Designing a minibinder for an acyl dehydratase from Actinomycetes

Target: MPDSTYDETNSVWHNTFLGRPLVVGETAERTRTITQDDVDAFAKASGDYNPLHFDDAFIEDSTMFEGRISHGGLIIGAISEVGAQDIPGPGSVFLSVNWRFVAPVYIPDEVVSRVEVLEVRHDKPIAKLKQTVTRSDGQVVLDGEVLTYMSPRKSLVAAAEAEKTS

Starting binder: DEAAKMIAEGLQPDLRSVGKAMKASLEAAGLEVLDQSSTVRRIEVEDGPEFDLNLSARVRKKKN

Predicted structure:
């Protein structure tokens, strides 16, 4: 429900790229397949060549994993996509994150990334979001909370400054 | 235990990469990043270890 004290002309939300208030309880999700090609690219970018992501013999002989697993960074990327594209949307940036990794993602697999708005500040462009990533068998892989900053839209800031000087 | 240690060691560089991206994005949004902290912590639970990752930045608005 919108806040009855909300003022469209003076709200901190006028200066965000979303251009509207977030609503507590609002959700968004995206589906992404995590592949060996993604693992290869992430390793090249990060330097993380851990055999858990590449070496079937090592995994079988030395671990209890059922096969190759995704880098955690790819799972973080999947949940960050929802934040950047949907809620809070473009221009959003993390101020703080807590991510709890509770299960691996075996390669390849489809993951569903979901966010839910938990809290919205009305004095600053800051929101708290619940985040989950779930693999195709229904197992949660990542469970987290983030504080996100919704960066101001320059066009709205410029318009507001022009009004002050007229 | 060895597999859990290897997972934790892989999560450190992953979190470092996210931290770099976060700092760059905050600065592009007109904020100065004054300090940044990150941790990876192993949590023992009944069905094996879980990992708690925390990353935060202390910021202020950039001066003109």
């Amino acid at each position: 429900m919108p806040d009855s004290t909300y003022d469209e002309t003076n709200s901190v939300w006028h200066n965000t790229f979303l251009g509207r208030p977030l609503v507590v309880g609002e959700t968004a999700e995206r589906t992404r397949t995590i592949t060996q090609d993604d693992v290869d690219a992430f390793a090249k970018a990060s330097g993380d060549y851990n055999p858990l992501h590449f070496d079937d013999a090592f995994i079988e002989d030395s671990t209890m994993f059922e096969g190759r697993i995704s880098h955690g960074g790819l799972i973080i990327g999947a949940i960050s996509e929802v934040g950047a594209q949907d809620i809070p949307g473009p221009g959003s940036v993390f101020l703080s994150v807590n991510w709890r990794f509770v299960a691996p993602v075996y390669i390849p697999d489809e993951v569903v990334s979901r966010v839910e708005v938990l809290e919205v500040r009305h004095d600053k462009p800051i929101a708290k979001l619940k985040q989950t990533v779930t693999r195709s068998d229904g197992q949660v892989v990542l469970d987290g909370e983030v504080l996100t900053y919704m960066s101001p839209r320059k066009s709205l800031v410029a318009a507001a400054e022009a009004e002050k000087t007229s | 235990d060895e597999a859990a240690k290897m997972i934790a060691e892989g999560l450190q560089p992953d979190l470092r990469s996210v931290g770099k991206a976060m700092k760059a994005s905050l600065e592009a949004a007109g904020l100065e990043v004054l300090d940044q902290s990150s941790t990876v912590r192993r949590i023992e639970v009944e069905d094996g270890p879980e990992f708690d990752l925390n990353l935060s930045a202390r910021v202020r608005k950039k001066k003109n």

All structures and binding effects here are computed estimates that only experiments could confirm.

Will A8Q let the binder engage the target more strongly than the starting design, our first template?

Prediction: Yes, much more strongly. Position 8, on the binder's helix, makes no lasting target contact as alanine or glutamine. Neighboring I7 gains packing against target L52, so the benefit may be indirect. This variant becomes the template.

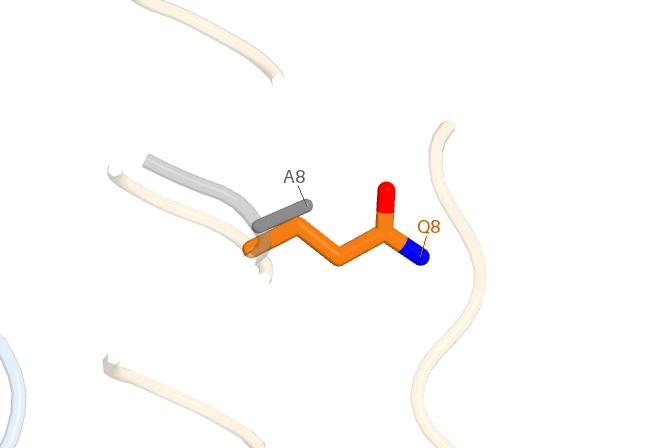
A8Q, with no target residue close enough to draw; close-ups show old side chains in gray, new ones in orange and target residues in blue. The close-ups each come from a single predicted structure, whose polar contacts are dashed; only those that persist from model to model count as bonds in the text.

If we swap in V59F, does the binder hold onto the target any differently?

Prediction: Yes, it loses some hold. On the binder's second strand, both valine and phenylalanine rest against target L95. The ring finds no additional partner, suggesting that its bulk is unhelpful here. The template keeps V59.

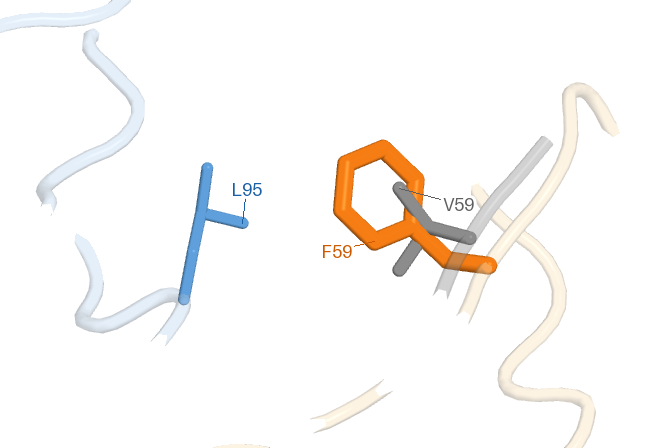
V59F with target L95.

Compared with the template, does F51A have improved binding?

Prediction: No, binding declines sharply, and the model cannot place the variant reliably. Binder F51, on the second strand, makes a backbone hydrogen bond with target F101. Alanine could make that bond too, so the ring may matter for supporting the binder's own structure. F51 stays.

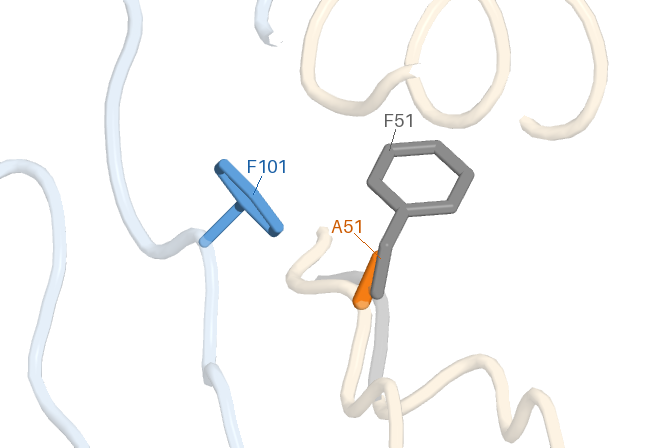
F51A with target F101.

Does the variant with M6Y, L31M, L55F and V59L bind more tightly or more loosely than the template?

Prediction: Far more loosely, with no dependable bound arrangement. In the template, helix residue M6 lies against target N50, P51 and F58. On the strands, L31 meets target Y149, L55 pairs its backbone with target V97, and V59 touches target L95. Larger rings at 6 and 55 could crowd the interface, but no single edit can be blamed. None is kept.

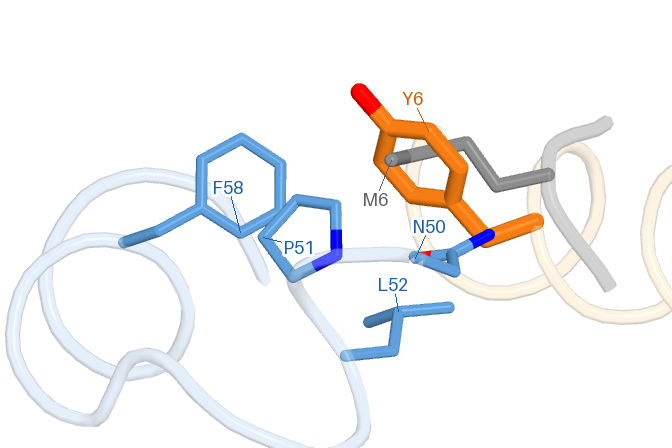
M6Y overlaid on the template's pose, with target N50, P51, L52 and F58.

Do L11I, L15D, N54S and S56R together cost us anything in binding?

Prediction: Yes, much binding is lost, and the binder's placement becomes uncertain. The template's helix sets L11 against target F101 and L15 against target W99, while its second strand offers N54 to target N98 and S56 to target S96. Putting charged aspartate beside a tryptophan is a plausible problem, though it is not tested alone. The template stands.

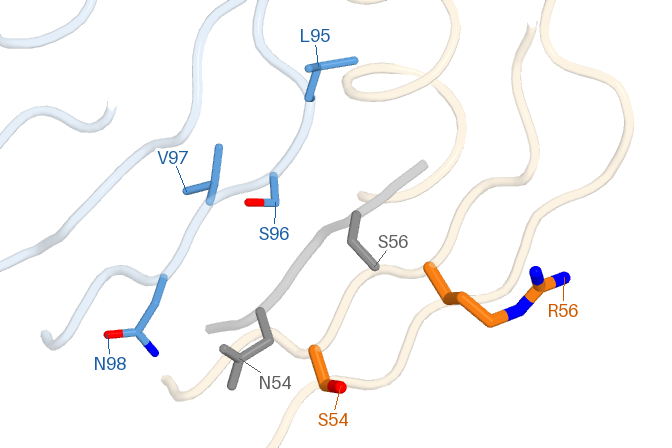
S56R and N54S overlaid on the template's pose, with target L95, S96, V97 and N98.

How does combining L31F, T39S, V45A and E50Q affect the binder?

Prediction: It probably matches the template. Binder position 31 still meets target Y149, and 39 and 45 remain off the interface. E50Q, on the second strand, removes a salt bridge to target R100, but binder D52 forms one instead, perhaps compensating. Binder L15 and V59 also lose their packing. These edits are set aside.

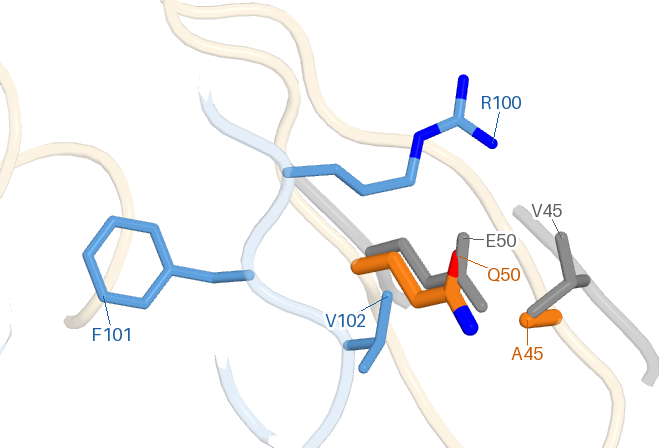
E50Q and V45A with target R100, F101 and V102.

Will Q36L, T39S, E50Q and D52E let the binder engage the target more strongly?

Prediction: Yes, more strongly. Positions 36 and 39, on the binder's first strand, make no lasting target contact. Q50 gives up the salt bridge to target R100 while still touching V102, and E52 preserves the hydrogen bond to target N98. The contacts do not explain the gain, but the bridge appears dispensable. All four edits enter the template.

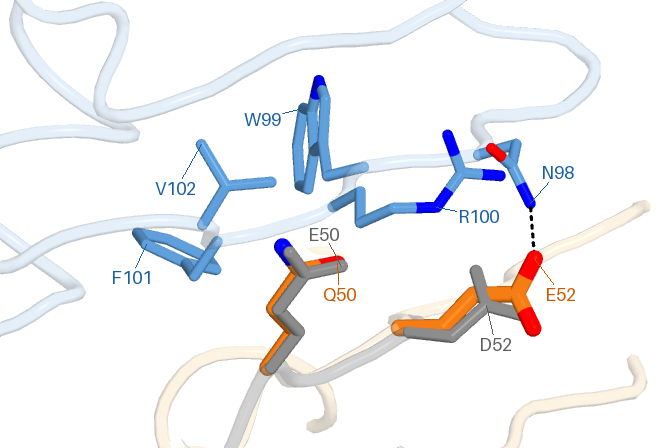
E50Q and D52E with target N98, W99, R100, F101 and V102.

If we swap in A3E and M6A, does the binder hold on any differently?

Prediction: Yes, it loses much of its hold. Near the start of the helix, E3 retains alanine's contacts with target T63 and F65 and adds a hydrogen bond to the backbone of target M64. However, A6 cannot reach target N50, P51 and F58 as methionine does, and binder I7 loses target L52 and I69. The lost packing probably outweighs the new bond. Both edits are dropped.

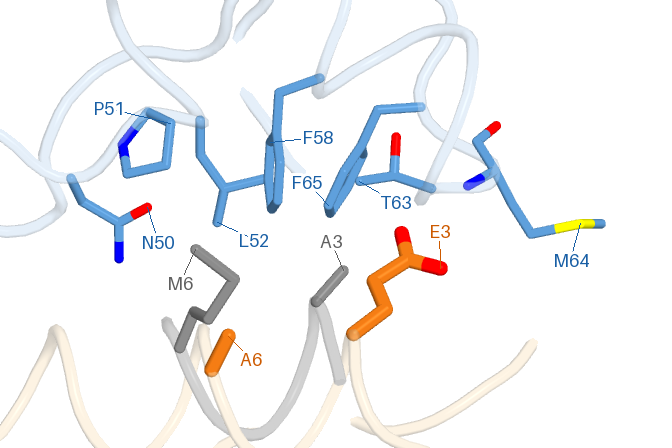
A3E and M6A with target N50, P51, L52, F58, T63, M64 and F65.

Compared with the template, does the version with P13S and E46P have improved binding?

Prediction: Yes, binding improves. Neither position contacts the target steadily before or after, although binder M6 gains packing against target L52. Removing proline from a helix and adding one to a loop could each steady the binder's shape. Both edits are carried forward.

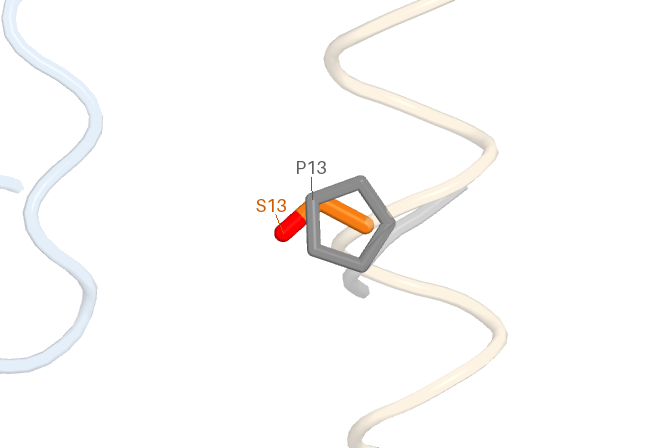
P13S, with no target residue close enough to draw.

Does the variant with M22F and I43V bind more tightly or more loosely?

Prediction: Much more loosely. Helix position 22 still contacts target F94 and L95, while first-strand position 43 loses a marginal contact with target R100. Binder I7 and L15 also lose packing. A rigid ring may displace the helix where flexible methionine fits, though I43V could contribute. The template is unchanged.

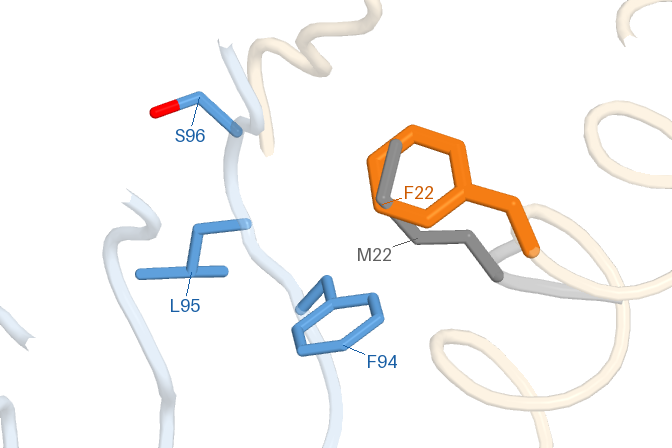
M22F with target F94, L95 and S96.

Does F51I cost us anything in binding?

Prediction: Yes, a great deal. The backbone bond to target F101 survives, but binder L15 loses target W99 and binder L55 loses its packing on target V97. Together with the alanine result, this suggests that phenylalanine helps position other interface residues. F51 is retained.

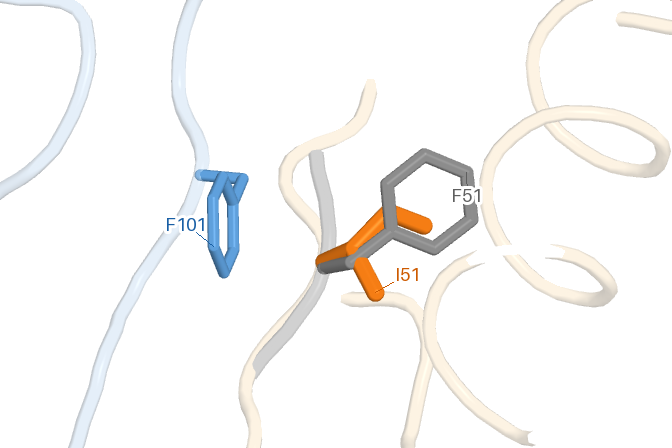
F51I with target F101.

How does L53I affect the binder?

Prediction: It probably underperforms the template by a wide margin. Both second-strand residues bond to the backbone of target W99 and pack against W99 and F101, but binder L15 loses its contact with W99. Isoleucine branches closer to the backbone and may fit this aromatic patch less well. L53 stays.

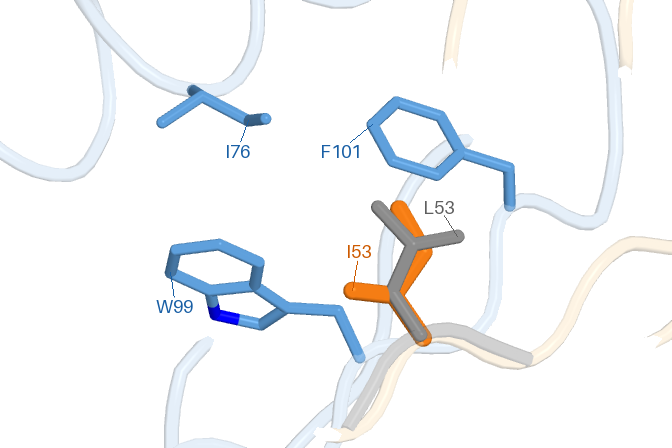
L53I with target I76, W99 and F101.

Will L26M and F51M let the binder engage the target more strongly?

Prediction: No, far less strongly. Helix position 26 still touches target V93 and L95, and M51 keeps the backbone bond to target F101. Binder L15 and L55 lose the same packing as with F51I, pointing toward position 51 without clearing L26M. Neither edit is adopted.

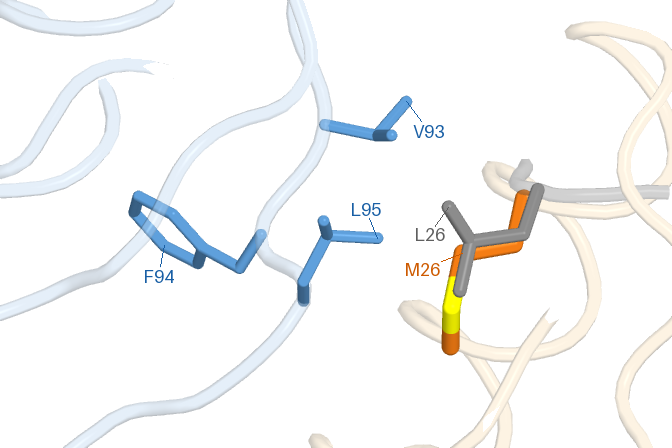
L26M with target V93, F94 and L95.

If we swap in L55Y and A57D, does the binder hold on any differently?

Prediction: Yes, its hold weakens greatly. These second-strand positions keep their backbone bonds to target V97 and L95, respectively, but Y55 lacks leucine's packing against V97. Binder L15 and M22 lose contacts too. Bulk and charge probably suit this nonpolar stretch poorly. The template stands.

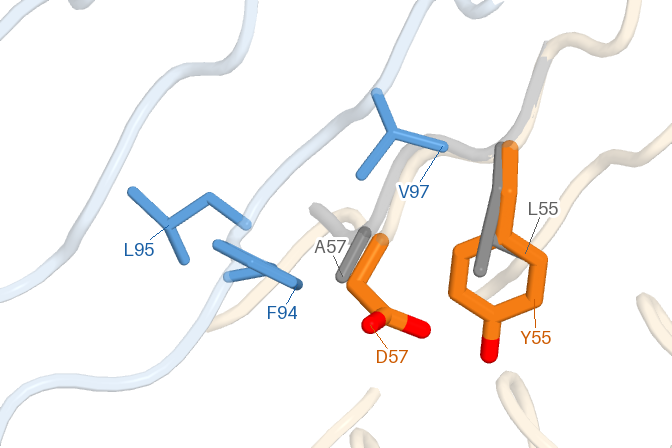
L55Y and A57D with target F94, L95 and V97.

Does the version with A3P, L11D, A28L and I43K have improved binding?

Prediction: No, binding declines steeply. On the helix, P3 trades contact with target T63 for a glancing one with M64, and D11 loses leucine's packing against target F101. Binder L28 and K43 make no lasting target contact. Replacing a nonpolar contact with a charge is a likely contributor, though unproven. All four are discarded.

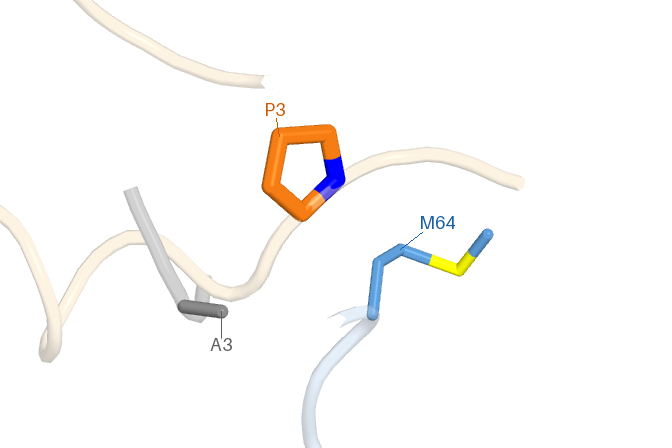
A3P with target M64, the template overlaid on the variant's pose.

Does the variant with G10A, A28P, L31M and F51W bind more tightly or more loosely?

Prediction: Far more loosely. Helix residues A10 and P28 only graze the target, M31 still meets target Y149, and W51 retains the backbone bond to target F101. Binder I7 and V59 each lose a contact. Proline could distort the helix, or tryptophan could be too large to replace phenylalanine. None is kept.

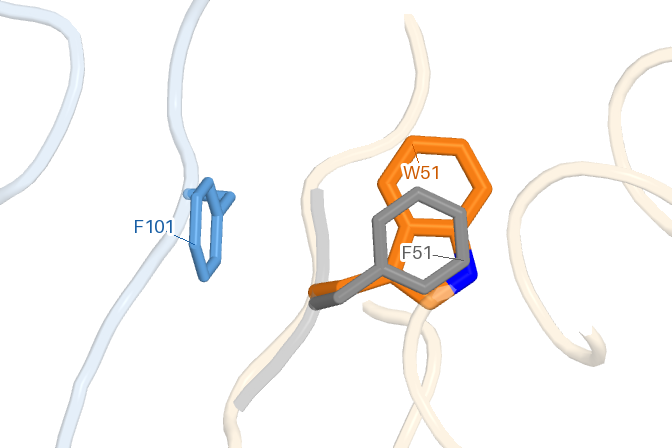
F51W with target F101.

Do A21S, E44P, D47Q and N54D cost us anything in binding?

Prediction: No cost; binding holds about level. Helix position 21 and loop positions 44 and 47 stay off the interface. On the second strand, D54 hydrogen-bonds to target N98 as the similarly shaped asparagine does, which may explain the tolerance. With no gain, the template remains.

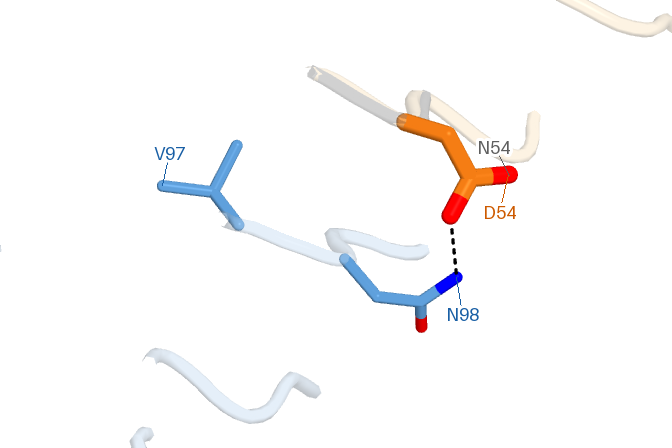
N54D with target V97 and N98.

How does combining A21S, D47E, E52D and K61P affect the binder?

Prediction: It probably matches the template. Binder positions 21, 47 and 61 have no steady target partners, and the shorter D52 still hydrogen-bonds to target N98. Either acid appears workable there. These edits are not carried forward.

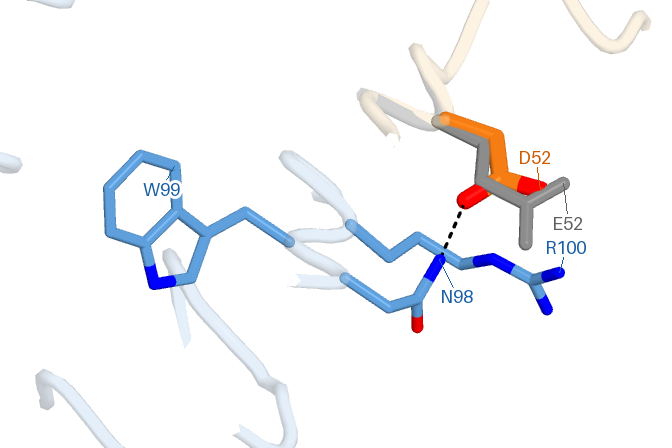
E52D with target N98, W99 and R100.

The best design overall carries A8Q, P13S, Q36L, T39S, E46P, E50Q and D52E, and is predicted to bind far better than the starting binder.

Final binder: DEAAKMIQEGLQSDLRSVGKAMKASLEAAGLEVLDLSSSVRRIEVPDGPQFELNLSARVRKKKN

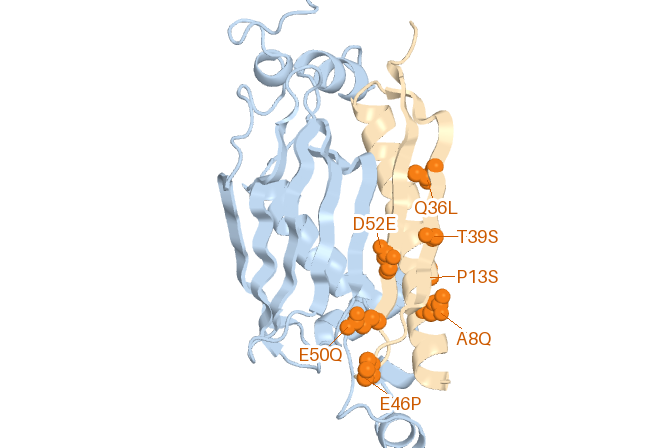
The final complex, with the target in pale blue, the binder in pale orange and side chains that differ from the start as orange spheres.

The predictions favor a binder strand that pairs through its backbone at 51, 53, 55 and 57 with target F101, W99, V97 and L95. Side chains matter too: phenylalanine at 51, leucine at 53 and 55, and compact nonpolar residues at 57 and 59. Binder positions 52 and 54 suit hydrogen-bonding partners for target N98, while 50 needs no charge.

On the helix, the predictions favor M6 and I7 against the target patch around L52, F58 and F65, then L11, L15 and V18 against target F101 and W99. Binder D14 bonds to the backbone of target G73. Farther along, nonpolar M22, L26 and first-strand L31 cover target V93 to L95 and Y149.

The models argue against replacing F51, trimming M6, or introducing charges or larger rings at the nonpolar contacts, although much of that evidence comes from combined edits. They favor preserving this packing and seeking gains at positions outside the direct interface, where five of the seven retained edits lie.